The target was DgyrCDS7877 from Dimorphilus gyrociliatus.

Target sequence: MEIFAQNSFINDSYIISLVLFNNVSNSSEIRNMAIKREINATLLKPQAIVDSFQVLLAANKALSNYLGKTMYTKSLHSEIIFSLSASRSITESFKNFGVENDANSILIVEISEKDKSSIDEICSRVRGDPVKVDSIGTFTNIPVIKQLYKIDESELAHSNLNDVVYSRMAAKEFVNY

Starting minibinder sequence: MSLSKEIRKKAKKYVKAIIKAAKELKENINEGIIKPSNKKEAKEFLEKAIKQYEKLLEYLEKQ

Computed backbone of the complex, before any changes:
Amino acid sequence: MEIFAQNSFINDSYIISLVLFNNVSNSSEIRNMAIKREINATLLKPQAIVDSFQVLLAANKALSNYLGKTMYTKSLHSEIIFSLSASRSITESFKNFGVENDANSILIVEISEKDKSSIDEICSRVRGDPVKVDSIGTFTNIPVIKQLYKIDESELAHSNLNDVVYSRMAAKEFVNY
Amino acid sequence: MSLSKEIRKKAKKYVKAIIKAAKELKENINEGIIKPSNKKEAKEFLEKAIKQYEKLLEYLEKQ
């Protein structure tokens, strides 16, 4: 099993870890553990994700809000879901990016201090096949991405999809103004 | 793997875009082109956001 891990680019005392699973048979159990905070991780639909950088952007934004005491949600790992979303609705953000009870695939995201990661323990609870995170593009549902980020086909004539997604995430901070 | 170098390059591009967008929105509010429901809160939010992202850009550029 290969863990994708990267130091936070806003605070190098923190590590962001990603693990992708396919053929998952216990998604409801893992989801319940996260809801009850028995595991400290964010569980994402791979279908709503274009690449690891999209997740790194959201994780670093969530960490920034956590450290600055300006979070919209109750926890660091729920803040990742909100930060991924172009919506300012917390409920809609969870619906669109959070894993469902019957999911066949899960992207697990952990933000941890160095030397305090529990990612190996979290992964040991998943009944499924670990896959390389750099293969996440094969899980991506492009029509869903376009819908979630309200991407115009004319934009895709001059920009790749992933860059448009990053731009929509950036624009969210300023949309209500 | 040189993942952190590539990621830092993408992060710089992303942060520069955010700063540019925030400065443009602040100017549009000052000129009356955009009229938020609470002008004072909008300007304070934008000024704080610009300052925070400019610090992050400095950090990323020093790497």

All structures and binding effects here were predicted by a model, so experiments might show something different.

## Design 1: M1->S

The binder's first residue, M1, lay in a loop and made no lasting contact with the target. M1->S probably impaired binding relative to the starting design, according to the prediction. The variant could not be placed reliably on the target, and the contacts offered no explanation.

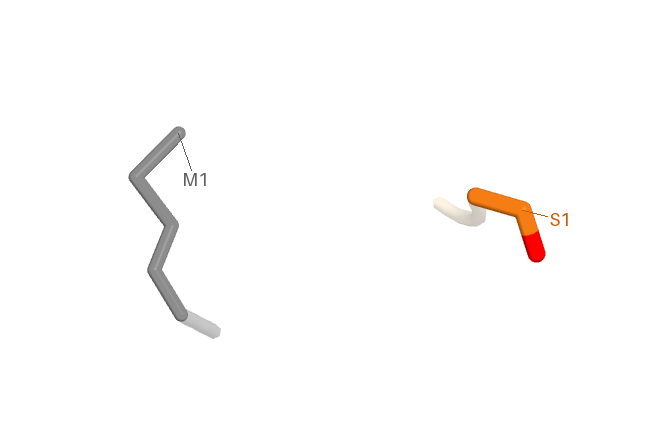
M1->S, overlaid on the earlier pose, with the old side chain gray and the new one orange; target residues, blue in close-ups, were too distant to draw. Only one of the repeated predictions is pictured each time, with dashes for its possible hydrogen bonds; the text goes by what most predictions agree on, which may be fewer bonds.

## Design 2: Q52->M

Q52, in binder helix 2, also lacked a steady partner on the target. Here is what Q52->M did to the binder: it lowered predicted affinity. No dependable bound structure emerged. The mutation exchanged a polar amide for a nonpolar side chain, but no lost contact accounted for the result.

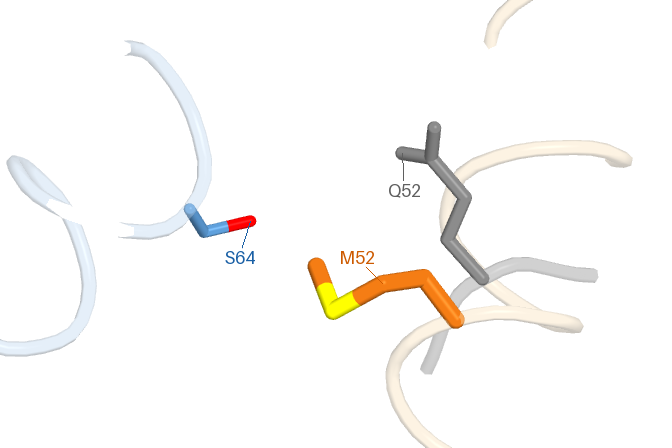
Q52->M, with target residue S64.

## Design 3: Y14->H

Y14, in binder helix 1, rested against the target's L57, Y166 and A170. The binder bearing Y14->H was predicted to stick less well than the best design so far, and its placement was uncertain. The more polar histidine ring may have been a poor match for this largely nonpolar patch.

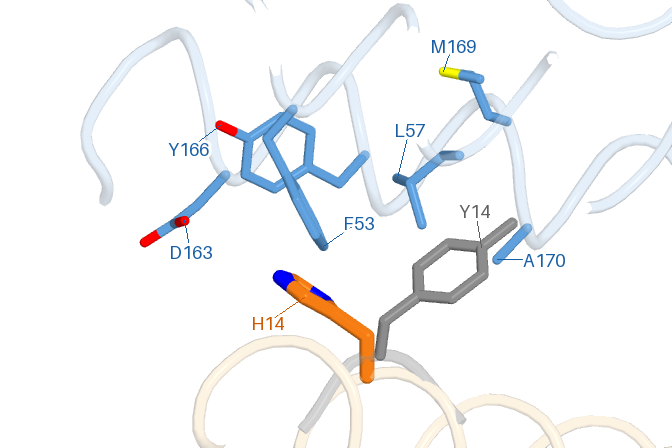
Y14->H, overlaid on the earlier pose, with target residues including F53, L57, Y166 and A170.

## Design 4: I7->W

I7, near the start of binder helix 1, contacted the target's Q6 and L56. I7->W weakened the computed affinity for the target. The model did not settle on a binding position, perhaps because the large indole ring could not fit where isoleucine had.

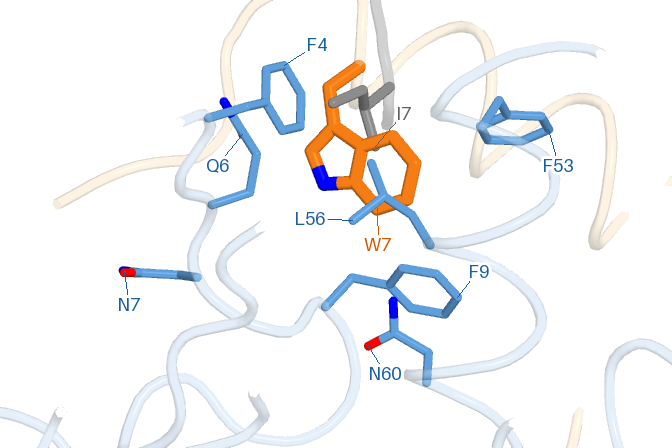
I7->W, with target residues including Q6, F9, F53 and L56.

## Design 5: L46->M

L46, in binder helix 2, leaned on the target's F174. The L46->M variant was expected to bind about as well as the best design so far. M46 still met that ring, which suggested that either of these similarly sized nonpolar side chains could cover it. The mutation was not kept.

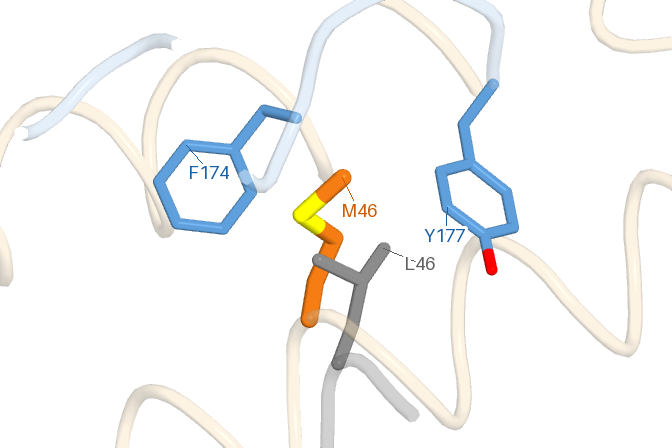
L46->M, with target residues F174 and Y177.

## Design 6: K10->R and A22->Y

Both mutations lay in binder helix 1, where K10 contacted the target's F53 and A22 its F174. This variant was modelled as a far weaker binder than the best design so far, with no trustworthy placement. Arginine kept the positive charge but broadened the tip, while tyrosine added a whole ring. Either could have crowded the interface, and their effects were not separated.

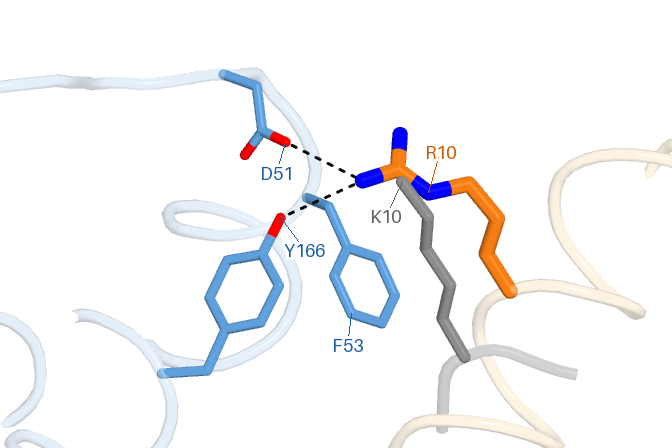
K10->R, with target residues D51, F53 and Y166.

## Design 7: L3->D and A21->G

In binder helix 1, L3 only grazed the target's F4 and Q6, and A21 had no regular contact. Together, L3->D and A21->G were predicted to impair binding severely. The bound arrangement was unresolved. Aspartate put a charge near a nonpolar ring, and glycine tends to destabilize helices, so either or both may have contributed.

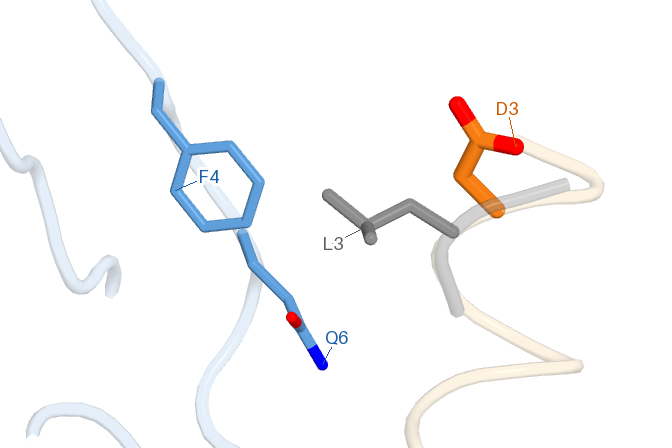
L3->D, with target residues F4 and Q6.

## Design 8: I7->F and L46->M

The binder's I7 sat against the target's Q6 and L56, and its L46 against the target's F174. What I7->F and L46->M did together was lower predicted affinity sharply. No reliable new contacts could be read. Since L46->M alone had changed little, suspicion fell on I7->F, although a combined effect remained possible. As with tryptophan, an aromatic ring may have been too bulky at position 7.

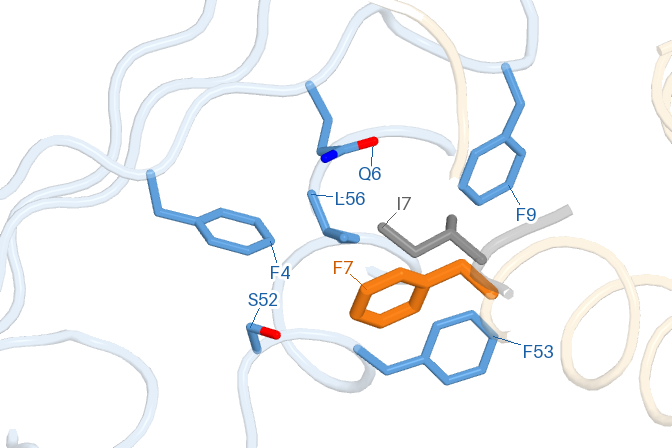
I7->F, with target residues including Q6, F9, F53 and L56.

## Design 9: Y14->M

This mutation replaced the binder tyrosine facing the target's L57, Y166 and A170 with a flexible chain. The binder bearing Y14->M was expected to hold the target less well than the best design so far. Its position on the target was unclear. Nonpolar character alone was apparently not enough here, so shape probably mattered too.

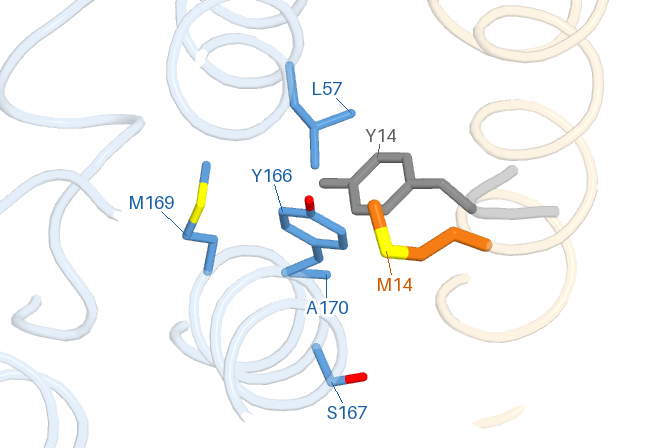
Y14->M, with target residues including L57, Y166 and A170.

## Design 10: I34->V and F45->L

I34, in the binder's connecting loop, brushed the target's Y177, while F45 in helix 2 lay against the target's E173, F174 and Y177. I34->V with F45->L weakened the modelled affinity, and no convincing complex resulted. Both mutations shrank a side chain and may have loosened the packing, but neither was tested alone.

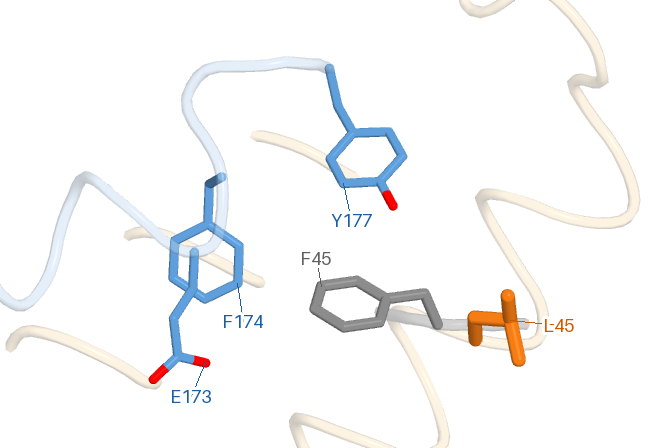
F45->L, overlaid on the earlier pose, with target residues E173, F174 and Y177.

## Design 11: Y14->I

The best design so far was still the starting one, with its Y14 against the target's L57, Y166 and A170. The Y14->I variant was predicted to show far stronger binding, and the mutation was carried forward.

I14 nestled against the target's F53 and Y166, and the binder shifted. Binder I7 gained contact with target F9, binder R8 hydrogen-bonded to that residue's backbone, and binder A11 reached target F53. In exchange, binder I18 left target F174, and binder A42 and F45 left target Y177.

Isoleucine is compact, nonpolar and branched close to the backbone. That combination may have let helix 1 settle in a way that tyrosine, histidine and flexible methionine did not, spreading the benefit beyond one residue.

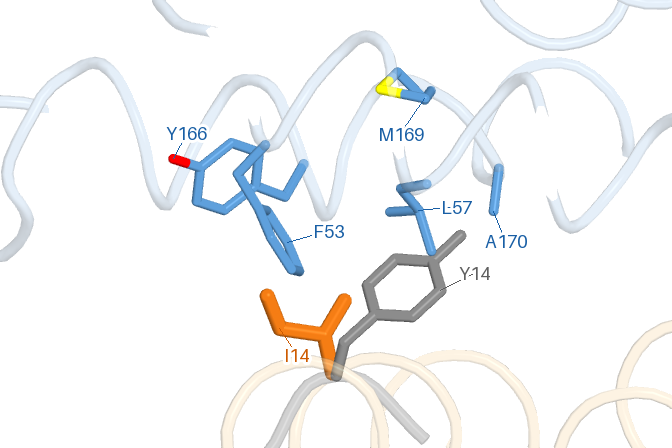
Y14->I, with target residues F53, L57, Y166, M169 and A170.

## Design 12: F45->D

In the shifted complex, F45 in binder helix 2 lay against the target's Y72 and R88. F45->D probably caused a large loss of binding, by the model's estimate. The variant had no well-defined docking position. Although aspartate can pair with arginine, it presumably could not replace the broad surface that the ring had offered both target side chains.

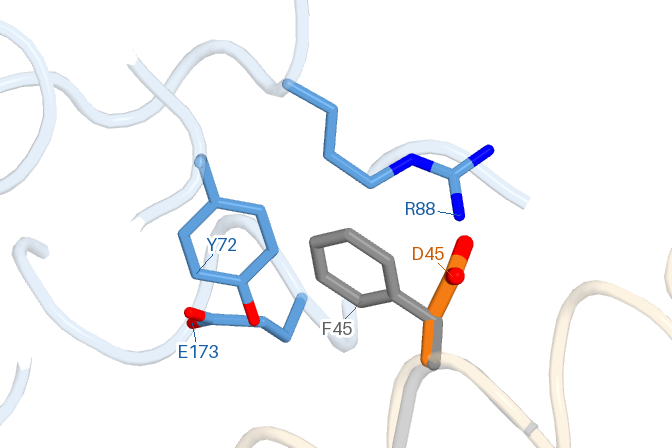
F45->D, overlaid on the earlier pose, with target residues Y72, R88 and E173.

## Design 13: L3->I

L3, in binder helix 1, now had no consistent contact with the target. The effect of L3->I was to raise predicted affinity, and it was kept alongside Y14->I. I3 touched the target's N7, S8 and F9. Because the two side chains are isomers, the gain likely came from shape, with the relocated branch fitting this stretch better.

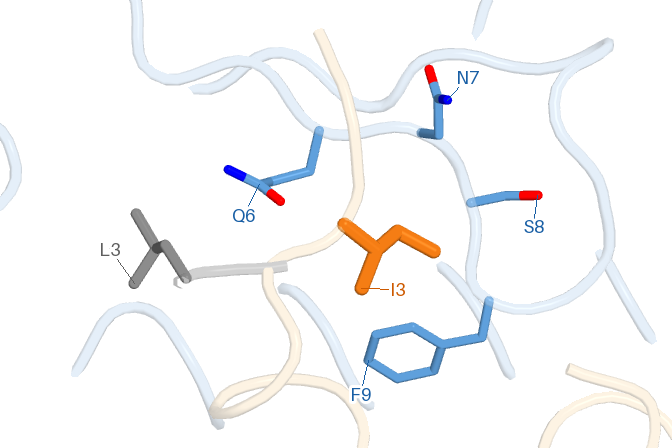
L3->I, with the earlier binder overlaid on the new pose, and target residues Q6, N7, S8 and F9.

## Design 14: M1->S and A21->L

By now the binder's M1 contacted the target's A5 and I15 and made a backbone hydrogen bond to its N7. A21, in binder helix 1, still had no steady partner. The binder bearing M1->S and A21->L was predicted to stick better than the best design so far, and both mutations were kept.

S1 made no lasting contact, while L21 lightly touched the target's S167 and A171. Binder I7 and R8 gained packing against target Q6 and F9, respectively, and binder Q63 lost its hydrogen bond to the backbone of target I10. Leucine may have added nonpolar surface at the interface edge. However, M1->S had been unfavorable alone only in a different background, so neither mutation could be given the credit.

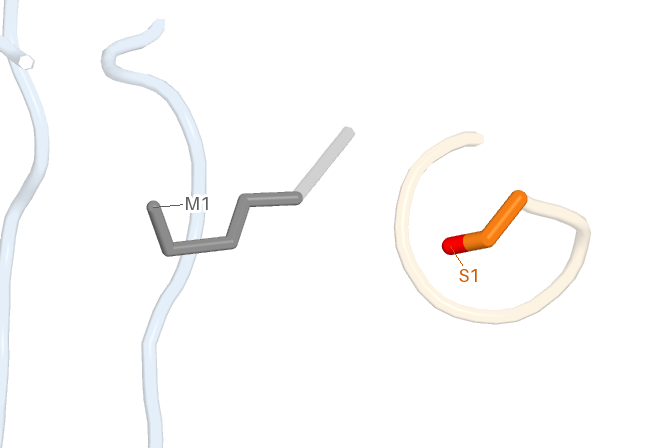
M1->S, with the earlier binder overlaid on the new pose and no target residue near enough to draw.

## Design 15: I18->K

I18, in binder helix 1, covered the target's A170. I18->K greatly weakened the computed affinity. K18 instead hydrogen-bonded to the backbone of target S167 and M169, while binder L21 and A42 gained contact with target F174 and Y177, respectively. Binder K10 lost its hydrogen bond to target Y166, and binder A11 and L25 parted from target F53 and V175. The new bonds probably did not repay these losses and the cost of bringing a charge into a nonpolar site.

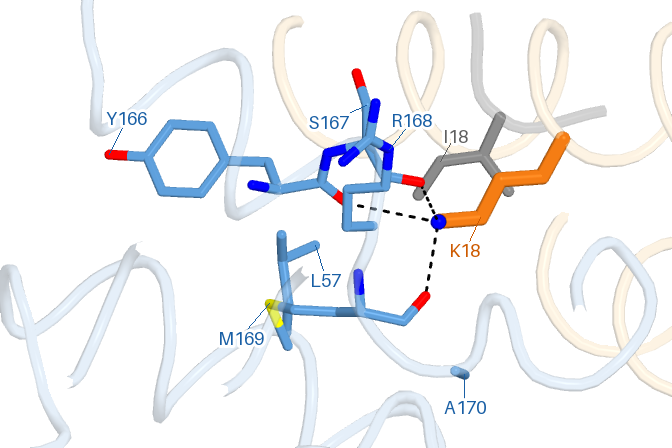
I18->K, with target residues including Y166, S167, M169 and A170.

## Design 16: I18->K and A22->G

Binder I18 rested on the target's A170, while A22, a helical turn away, no longer had a steady contact. The variant with I18->K and A22->G was modelled as a weaker binder than the best design so far, and was not kept.

K18 hydrogen-bonded to the backbone of target S167 and lay against target A170 and F174, a ring that G22 just skimmed. Binder L21, A42 and F45 gained contacts with target F174, Y177 and E173, respectively. Binder I7 and L25 lost target Q6 and V175, and binder E41 lost its salt bridge to target R88. The setback was smaller than with I18->K alone, so glycine may have made room that partly accommodated the lysine.

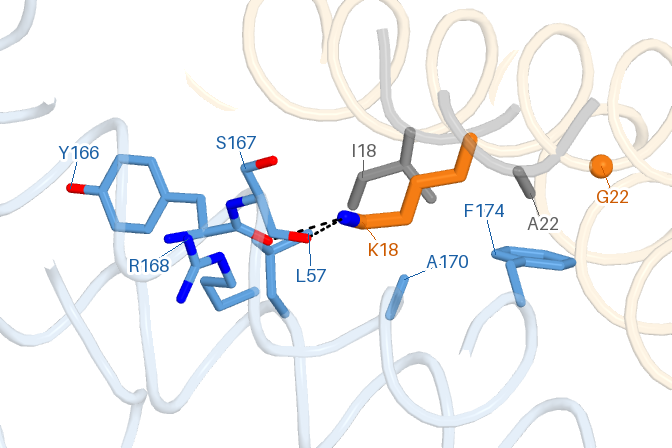
I18->K and A22->G, with target residues including S167, A170 and F174.

## The final design and the target's preferences

Design 14 was the best overall. It carried M1->S, L3->I, Y14->I and A21->L, had a confidently modelled interface, and was predicted to bind far better than the starting design.

Final sequence: SSISKEIRKKAKKIVKAIIKLAKELKENINEGIIKPSNKKEAKEFLEKAIKQYEKLLEYLEKQ

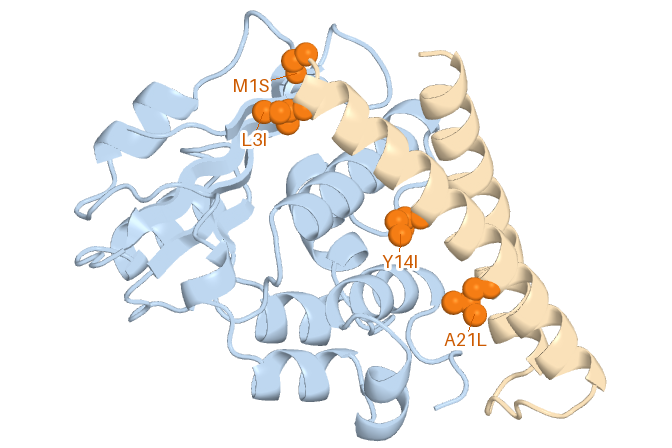
The final complex, with the target pale blue, the binder pale orange and the side chains that differed from the start as orange spheres.

Along binder helix 1, the predictions favored compact nonpolar side chains. I7, A11, I14 and I18 covered a target surface formed by F9, F53, L56, Y166 and A170, with isoleucine at position 14 giving the largest gain. Beside them, binder R8 hydrogen-bonded to the backbone of target S8 and F9, and binder K10 to target Y166. Isoleucine was also favored at binder position 3, although it was not among the final design's main contacts.

On binder helix 2, the predictions favored keeping aromatic F45 against target Y72, R88, K172 and F174, and a nonpolar residue at position 46 against target F174. Binder L56, Y59 and L60 covered target F9 and I10, binder E41 paired with target R88, and binder Q52 hydrogen-bonded to target K61, T70 and Y72, though no mutation tested these contacts in the final arrangement.

The predictions argued against charge at binder positions 18 and 45, aromatic bulk at 7, and histidine or methionine at 14. Above all, they favored closely fitting nonpolar side chains at the center of the interface, with polar contacts around them.